Engineer: The target is the protein-export protein SecB from Azotobacter vinelandii: MTEQASNGAAQDGQNAQFSLQRIYVRDLSFEAPKAPEIFRQDWKPSVQLDLNTRQKALDGGDFYEVVLSLSVTVKTGEEVAFIAEVQQAGIFLIKGLDAEAMGHTLGAFCPSLLFPYAREALDNLVVRGSFPALMLAPVNFDVLYAQELARMQAEGQASGTVQ

The starting nanobody is: EVQLVESGGGLVQPGGSLTLSCAASGFTISDYIMAWYRQAPGKKRELVAYINTAGTPEYMKSVKGRFTISRDNAKNSVYLQMNSLRAEDTAVYYCAAKKGFFSDFYWGQGTLVTVSS

Here is the predicted structure of the unmutated complex.
């Protein structure tokens, strides 16, 4: 038991279980399409970060692969300096959670455990490309998860059209 | 061409059951979160249920215990089993898909369900 998931959600034997089994990179890529000329440009970076998650049940549902995808595009001025991407994965053993707790664990908690590894992988790629380190800010996955659930529940609402 | 095509709507009496189907083409649903939304006449479209890529379902309170969402990746299809139907379940039901939890949905055309005696 790694957190308060034990209250009310557990069934037989109060045996909610959570165990990280493996962490690995599924995909890692780096492109510097304007090298070597880009290195003579002034360094005035703008950073675009795209983040997403997905999950896959394994072996009848007790084991799950969770994948955190980070994609970073950095421009200096109008030029793309580089594009760096990682798919950071983990295999988790998760038992004894009801559907709501399972959804939150897979959608927020597991990605939060994977993020430091994904950040390090991206930072290493960027330095290997001879660019300044990114220093990605921490991400609050609980907040992101809750915001997306709220957005999904509001998705049927008309977006702001002029009245 | 990416399409989501709903079917199985119709007229049913209160307390009855229907199964809605959503067939996807132009992409494989295995990497997609799949959802059902509904829009009653004169109301805003609302989420009914979704199922993540691991097969974990979530339901809105109004349908929990009565509706079941499922996915069949081999048939590239998603289903909504609706039981114990009520007049307030009358709506156009839309299938929706998104790749990754934080993406926007792609929408189907909808299928009408009418619950009346």
């Amino acid at each position: 038991m790694t957190e308060q998931a034990s209250n009310g959600a557990a069934q037989d034997g109060q045996n909610a279980q959570f165990s990280l089994q493996r962490i690995y990179v599924r995909d890692l890529s780096f492109e510097a399409p304007k090298a070597p000329e880009i290195f003579r440009q002034d360094w005035k970076p703008s950073v675009q970060l795209d983040l997403n998650t997905r999950q896959k049940a394994l072996d009848g549902g007790d084991f799950y692969e969770v994948v955190l995808s980070l994609s970073v595009t950095v421009k200096t001025g109008e030029e793309v300096a580089f594009i760096a991407e990682v798919q950071q994965a983990g295999i988790f053993l998760i038992k004894g959670l009801d559907a709501e707790a399972m959804g939150h664990t897979l959608g927020a908690f597991c990605p939060s455990l994977l993020f430091p590894y994904a950040r390090e992988a991206l930072d290493n790629l960027v330095v290997r490309g001879s660019f300044p380190a990114l220093m990605l800010a921490p991400v609050n996955f609980d907040v992101l998860y809750a915001q997306e659930l709220a957005r999904m529940q509001a998705e049927g609402q008309a977006s702001g059209t002029v009245q | 061409e990416v399409q989501l095509v709903e079917s199985g709507g119709g007229l049913v009496q209160p307390g009855g059951s229907l199964t809605l189907s959503c067939a996807a083409s132009g992409f494989t649903i295995s990497d997609y979160i799949m959802a059902w939304y509904r829009q009653a006449p004169g109301k805003k479209r609302e989420l009914v249920a979704y199922i993540n890529t691991a097969g974990t379902p979530e339901y809105m309170k109004s349908v929990k215990g009565r509706f079941t969402i499922s996915r069949d990746n081999a048939k590239n299809s998603v289903y909504l089993q609706m039981n114990s139907l009520r007049a307030e379940d009358t709506a156009v039901y839309y299938c929706a898909a998104k790749k990754g939890f934080f993406s926007d949905f792609y929408w189907g055309q909808g299928t009408l369900v009418t619950v009346s005696s």

Analyst: All structures and outcomes here come from computation, not from experiment.

Engineer: With residues numbered sequentially along each chain, what does p.Asn52Leu + p.Ala54Ser do in the binder's CDR2?

Analyst: This mutant is favored by the calculation and becomes the current lead. Binder position 52 only grazes SecB with either side chain. Ser54 keeps alanine's packing against target Tyr64 but leaves target Gln55 and Lys56, which binder Thr53 and Asp31 respectively pick up. These exchanges do not clearly explain the gain, and neither substitution can be credited alone.

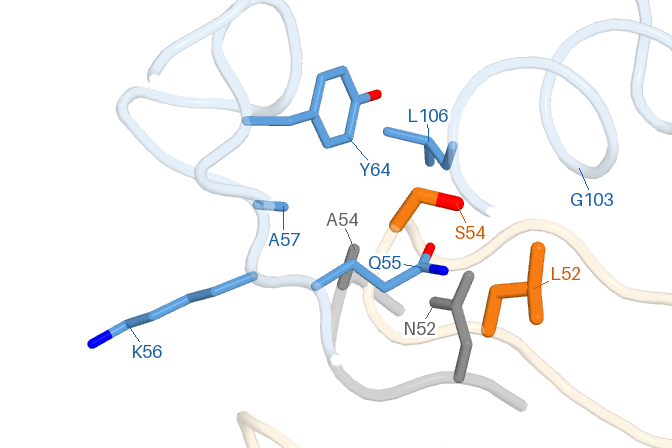
Binder p.Asn52Leu + p.Ala54Ser, with old side chains gray, new ones orange, and target residues including Gln55, Lys56 and Tyr64 blue. Dashes in these pictures mark polar contacts in a single prediction; some don't hold up in repeat predictions, and the text doesn't count them.

Engineer: What about p.Ser54Ala + p.Glu58Gln + p.Lys99Asp + p.Ser103Arg?

Analyst: The calculation is about indifferent, so the current lead stays. Binder Asp99 removes a positive charge near target Arg54, and Arg103 gains a salt bridge to target Asp50 while losing serine's hydrogen bonds. Binder positions 54 and 58 change their contacts little. Gains and losses may cancel.

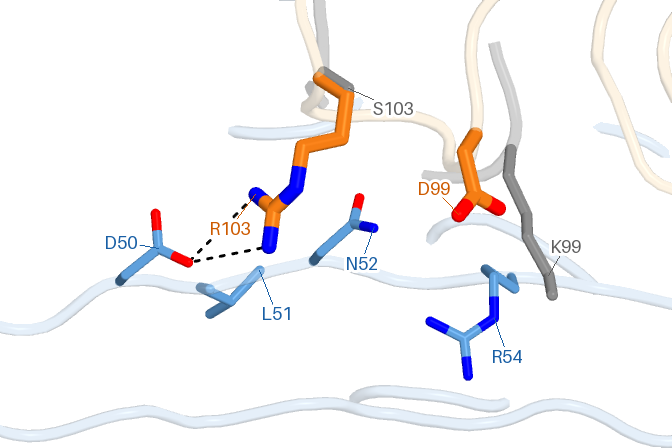
Binder p.Lys99Asp + p.Ser103Arg with target Asp50, Asn52 and Arg54.

Engineer: How does p.Phe101Lys fare in CDR3?

Analyst: It is strongly disfavored. Binder Phe101 hydrogen-bonds through its backbone to the target strand at Asn52 and Thr53, and lays its ring against helical Tyr145 and Glu148. Lysine yields no reliable model of the complex, plausibly because a charge is costly to bury there.

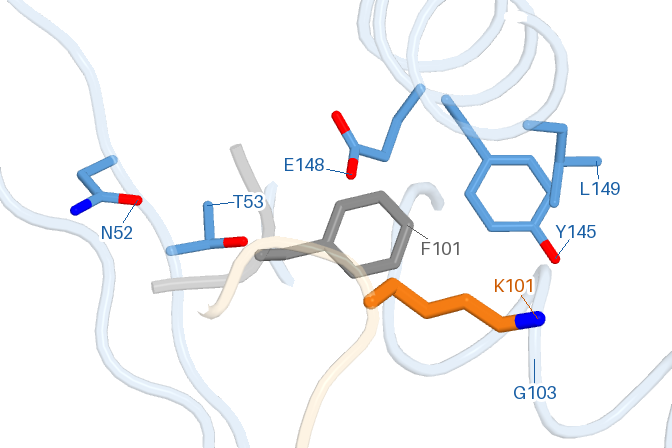
Binder p.Phe101Lys with target Asn52, Thr53, Tyr145 and Glu148.

Engineer: And p.Ser103Arg by itself?

Analyst: The calculation disfavors it. Serine's hydrogen bond to target Asn52 gives way to packing, and arginine reaches target Asp50 with a salt bridge and the Leu51 backbone with a hydrogen bond. Elsewhere, binder Leu47 loses target Met152. The local contacts look attractive and do not account for the decline.

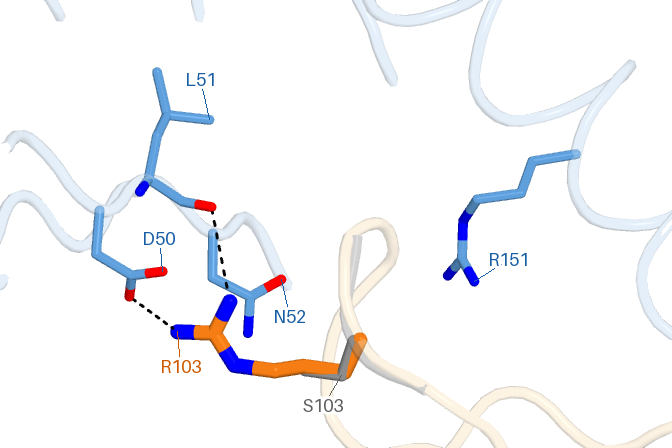
Binder p.Ser103Arg with target Asp50, Leu51, Asn52 and Arg151.

Engineer: What happens with p.Lys99Ala?

Analyst: This mutant is disfavored as well. Binder Lys99 rests against target Arg54 despite their like charges, whereas alanine hardly reaches it. The long side chain's packing may be worth more than relief from the repulsion.

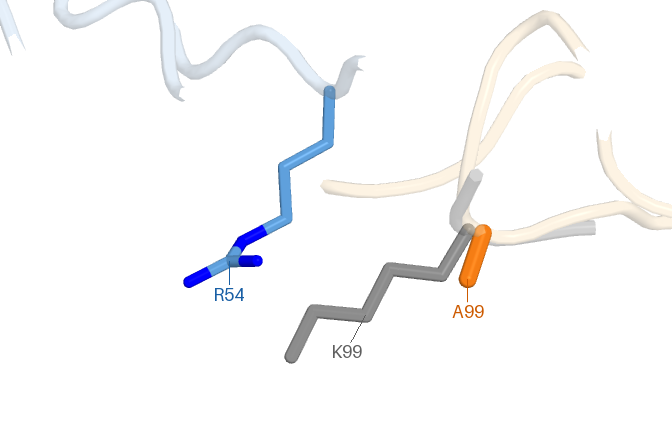
Binder p.Lys99Ala with target Arg54.

Engineer: Back in CDR2, what does p.Ser54Leu do?

Analyst: It comes out about level and is not kept. Leucine retains the contact with target Tyr64 and extends to target Leu106, a reasonable hydrophobic match. Binder Thr53, however, stops packing against target Gln55, which may offset that.

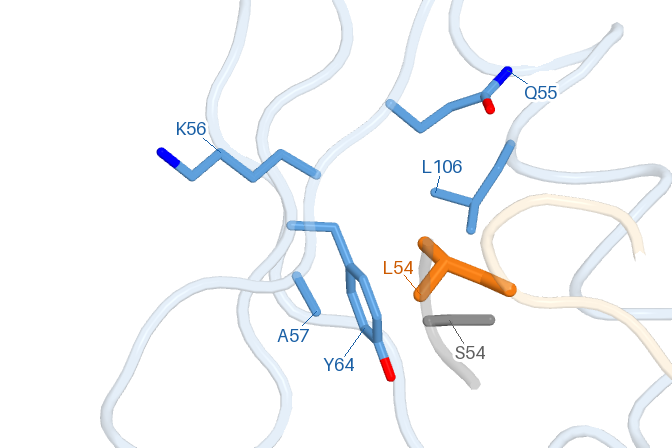
Binder p.Ser54Leu with target Gln55, Tyr64 and Leu106.

Engineer: How about p.Thr53Ser + p.Pro57Val + p.Phe102Glu + p.Ser103Gln?

Analyst: That set is heavily disfavored by the calculation, with no dependable pose. In the current lead, binder Phe102 lies against target Leu51, Asn52, Leu144 and Glu148. Glutamate would put a negative charge among leucines and beside another acid. That is a likely cause, although the other substitutions may contribute.

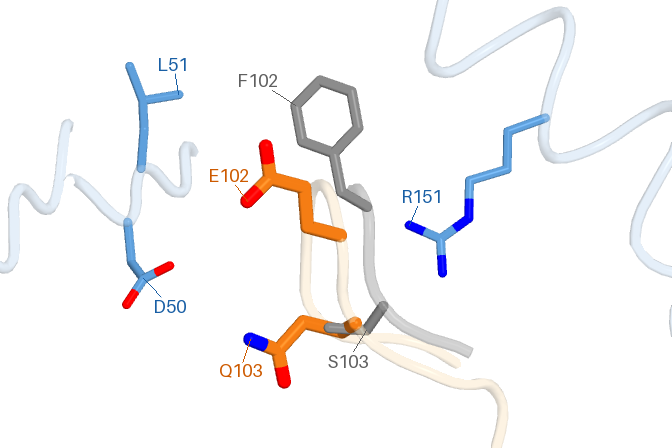
Binder p.Phe102Glu + p.Ser103Gln, with the old binder laid onto the new pose, and target Asp50, Leu51 and Arg151.

Engineer: What comes of p.Thr53Leu + p.Ser54Tyr + p.Gly100Asn + p.Phe102His?

Analyst: It too is strongly disfavored, and the binder cannot be placed with confidence. Larger CDR2 side chains might crowd target Gln55 and Tyr64, Asn100 could restrict CDR3, and histidine offers the target's leucines a more polar ring. These effects cannot be separated here.

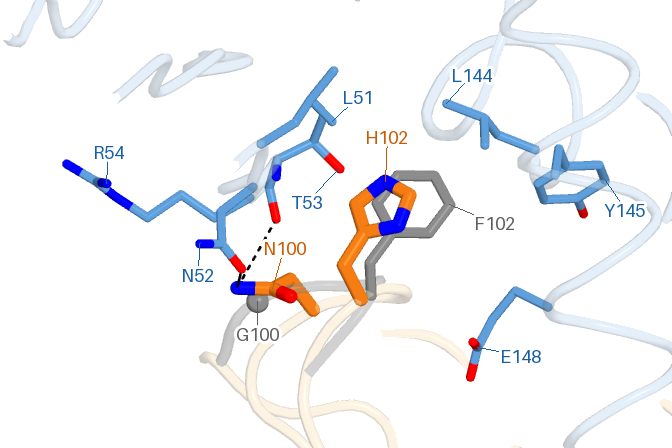
Binder p.Gly100Asn + p.Phe102His with target Leu51, Asn52, Arg54 and Leu144.

Engineer: And p.Gly100Ser?

Analyst: The calculation has no real preference, so glycine stays. Both residues merely brush target Asn52 and Thr53, with serine also approaching target Arg54. A small side chain seems to fit without adding much.

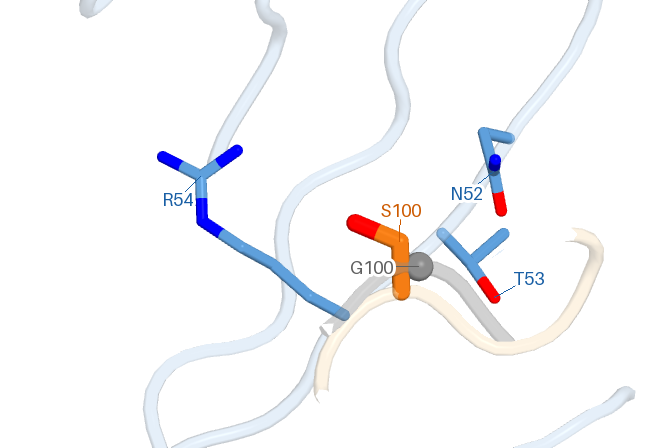
Binder p.Gly100Ser with target Asn52, Thr53 and Arg54.

Engineer: What does p.Phe102Asn do?

Analyst: It is disfavored by a wide margin, and no trustworthy complex emerges. This mutant isolates binder position 102. A short polar amide presumably cannot replace the ring that spans from the target's strand at Leu51 to its helix at Leu144.

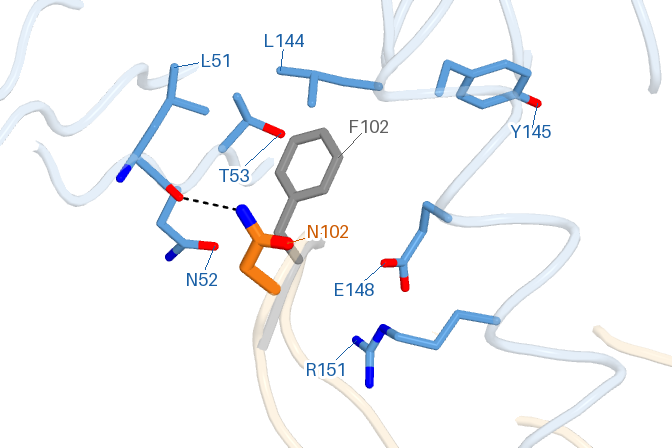
Binder p.Phe102Asn with target Leu51, Asn52, Leu144 and Glu148.

Engineer: How does p.Ile33Val + p.Leu52Asn + p.Ser54Ala + p.Ser103Arg compare?

Analyst: It is neither favored nor disfavored, leaving the current lead in place. Binder position 33 has no stable target contact either way, and 52 remains peripheral. Ala54 regains target Gln55 and Lys56, adding a backbone hydrogen bond to the former, while Arg103 again pairs with target Asp50. Since arginine alone is disfavored, its companions appear to compensate.

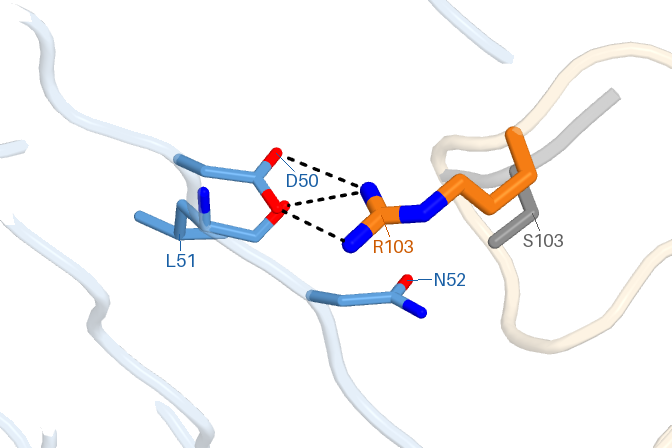
Binder p.Ser103Arg with target Asp50, Leu51 and Asn52.

Engineer: What about p.Phe101Gln?

Analyst: The substitution is disfavored by the calculation. Glutamine preserves the backbone bonds to target Asn52 and Thr53 and adds hydrogen bonds to target Thr53 and Gly107, but it loses the ring's packing against Tyr145 and Glu148. Extra polar bonds apparently do not make up for leaving that target helix.

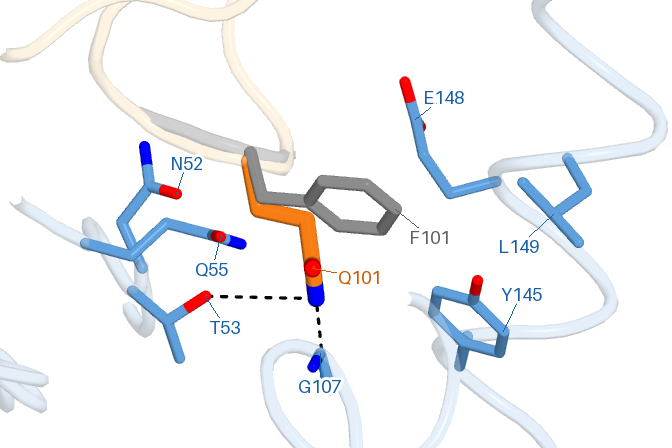
Binder p.Phe101Gln with target Thr53, Gly107, Tyr145 and Glu148.

Engineer: And p.Glu58Gln on its own?

Analyst: The calculation favors it, making this mutant the current lead. Binder Glu58 only skims target Ala99 and Glu100, whereas glutamine settles against Ala99 and hydrogen-bonds to its backbone. An amide can donate a hydrogen bond where a carboxylate cannot, and removing negative charge near target Glu100 probably helps too.

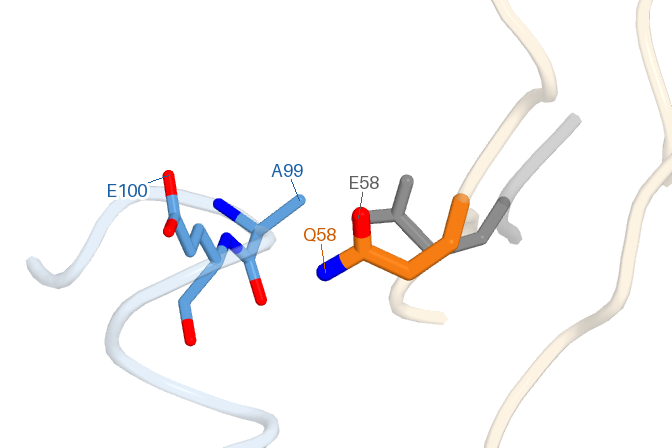
Binder p.Glu58Gln with target Ala99 and Glu100.

Engineer: From there, what does p.Ser54Ala + p.Thr56Ile + p.Ser103Arg + p.Phe105Trp do?

Analyst: It is slightly favored, and the whole set enters the current lead. Binder Ala54 touches target Ala57 as well as Tyr64, and Ile56 offers target Ala99 and Met102 a more hydrophobic partner. Arg103 forms its salt bridge to target Asp50, while the broader Trp105 ring reaches beyond target Met152 to Glu155. Binder Phe101 also gains target Leu149 and Met152. No single substitution can claim the small improvement.

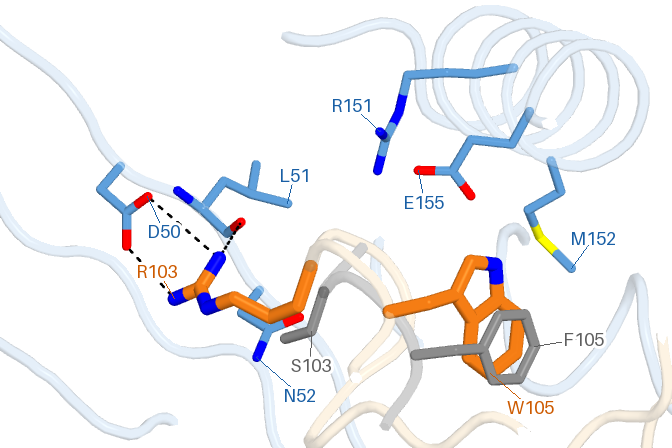
Binder p.Ser103Arg + p.Phe105Trp with target Asp50, Asn52, Met152 and Glu155.

Engineer: How does p.Gln58Phe fare?

Analyst: The result is roughly a tie, so glutamine remains. Phenylalanine replaces the hydrogen bond to the backbone of target Ala99 with packing against that residue. Either uncharged contact seems to serve.

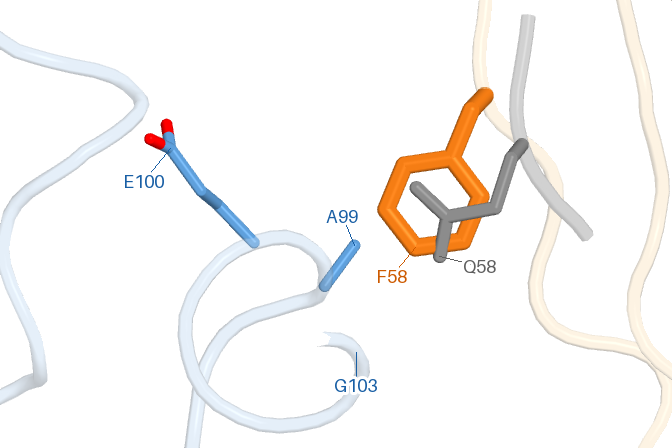
Binder p.Gln58Phe with target Ala99, Glu100 and Gly103.

Engineer: What of p.Thr53Gln + p.Gln58His + p.Gly100Asp + p.Arg103Gln?

Analyst: This combination is disfavored. Binder Gln53 adds a hydrogen bond to target Gln55, and Asp100 forms a salt bridge with target Arg54. However, His58 loses the bond to target Ala99, and Gln103 gives up those to target Asp50, Leu51 and Arg151. The losses may outweigh the gains, but no one substitution is isolated.

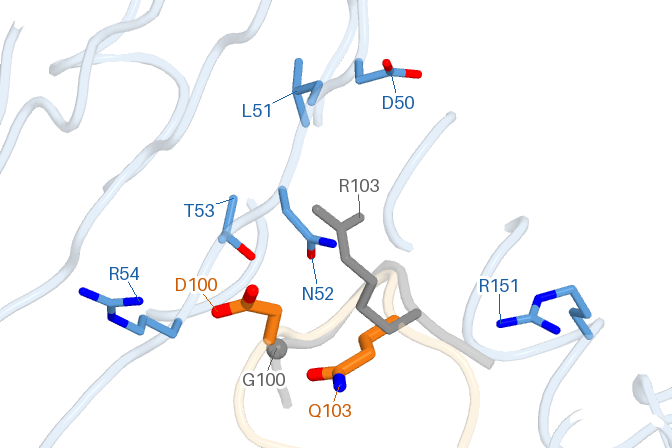
Binder p.Gly100Asp + p.Arg103Gln with target Asp50, Asn52, Arg54 and Arg151.

Engineer: What happens with p.Phe102Met?

Analyst: The calculation disfavors it. Methionine still meets target Leu51, Asn52, Leu144 and Glu148, though no longer Thr53. A flexible hydrophobic chain seems to hold the pose where asparagine cannot, yet probably fills the space less well than a flat ring.

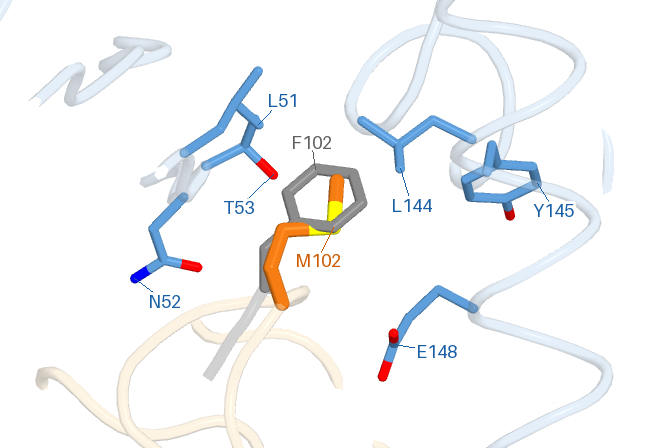
Binder p.Phe102Met with target Leu51, Thr53, Leu144 and Glu148.

Engineer: And p.Arg103His?

Analyst: Histidine is disfavored against the current lead. It hydrogen-bonds to target Asn52 but loses the salt bridge to Asp50 and the bond to the Leu51 backbone. Arginine's reach and charge seem useful in this background, even though it falls behind serine in the earlier one.

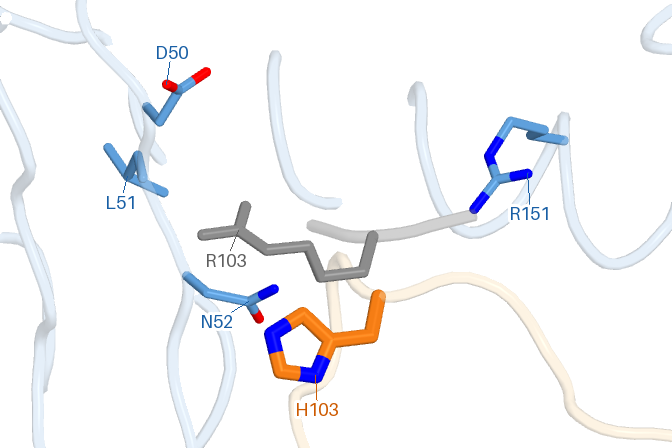
Binder p.Arg103His with target Asp50, Leu51 and Asn52.

Engineer: What does p.Gln58Ala + p.Phe101Lys do?

Analyst: It is strongly disfavored by the calculation, and the pose shifts. Binder Ala58 loses the bond to target Ala99, while Lys101 leaves both strand and helix to touch target Gln163. The earlier result for lysine alone suggests that position 101 drives much of the loss.

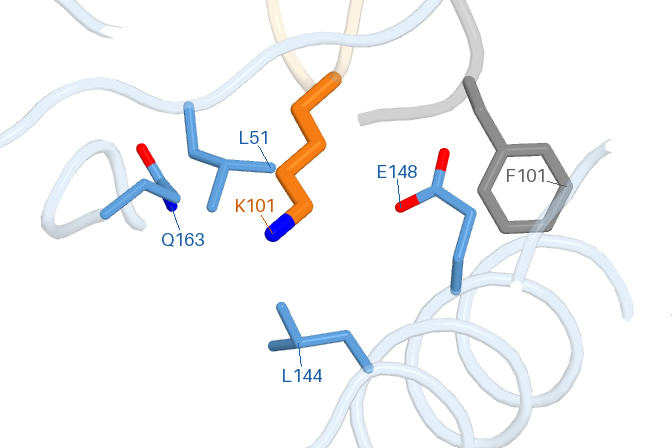
Binder p.Phe101Lys, with the old binder laid onto the new pose, and target Leu51, Leu144, Glu148 and Gln163.

Engineer: Which design comes out best overall?

Analyst: The current lead, carrying p.Asn52Leu + p.Thr56Ile + p.Glu58Gln + p.Ser103Arg + p.Phe105Trp, with position 54 back at alanine. It is strongly favored over the start, and its interface is confidently predicted. Its sequence is: EVQLVESGGGLVQPGGSLTLSCAASGFTISDYIMAWYRQAPGKKRELVAYILTAGIPQYMKSVKGRFTISRDNAKNSVYLQMNSLRAEDTAVYYCAAKKGFFRDWYWGQGTLVTVSS

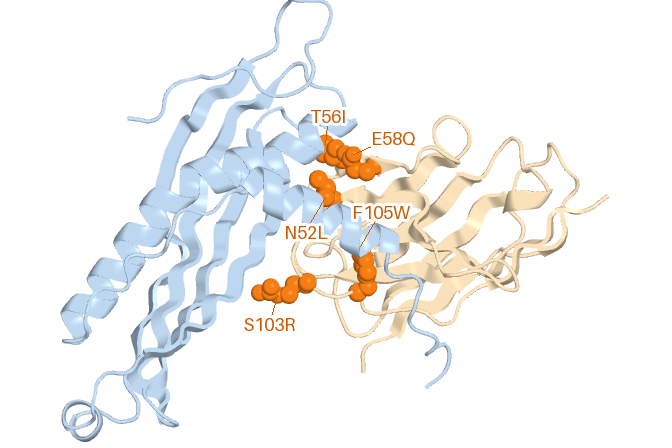
The final complex, with SecB pale blue, the binder pale orange, and side chains that differ from the start as orange spheres.

Engineer: So what does this target want from a binder?

Analyst: Above all, the predictions favor phenylalanines at binder positions 101 and 102, with their backbone bonded to the target strand at Asn52 and Thr53 and their rings against the helix spanning Leu144 to Met152. Polar or charged replacements are best avoided there, and even methionine falls short at 102.

Around that core, they favor an uncharged residue at 58 that reaches target Ala99, lysine over alanine at 99, and they tolerate glycine or serine at 100. Binder Lys98 and Asp104 form salt bridges with target Glu148 and Arg151, though neither is varied. Hydrophobic Ile56 and Trp105 are supported only as part of a group. Arg103 is preferred to histidine but not, by itself, to serine, so a new salt bridge is no guarantee of stronger predicted binding.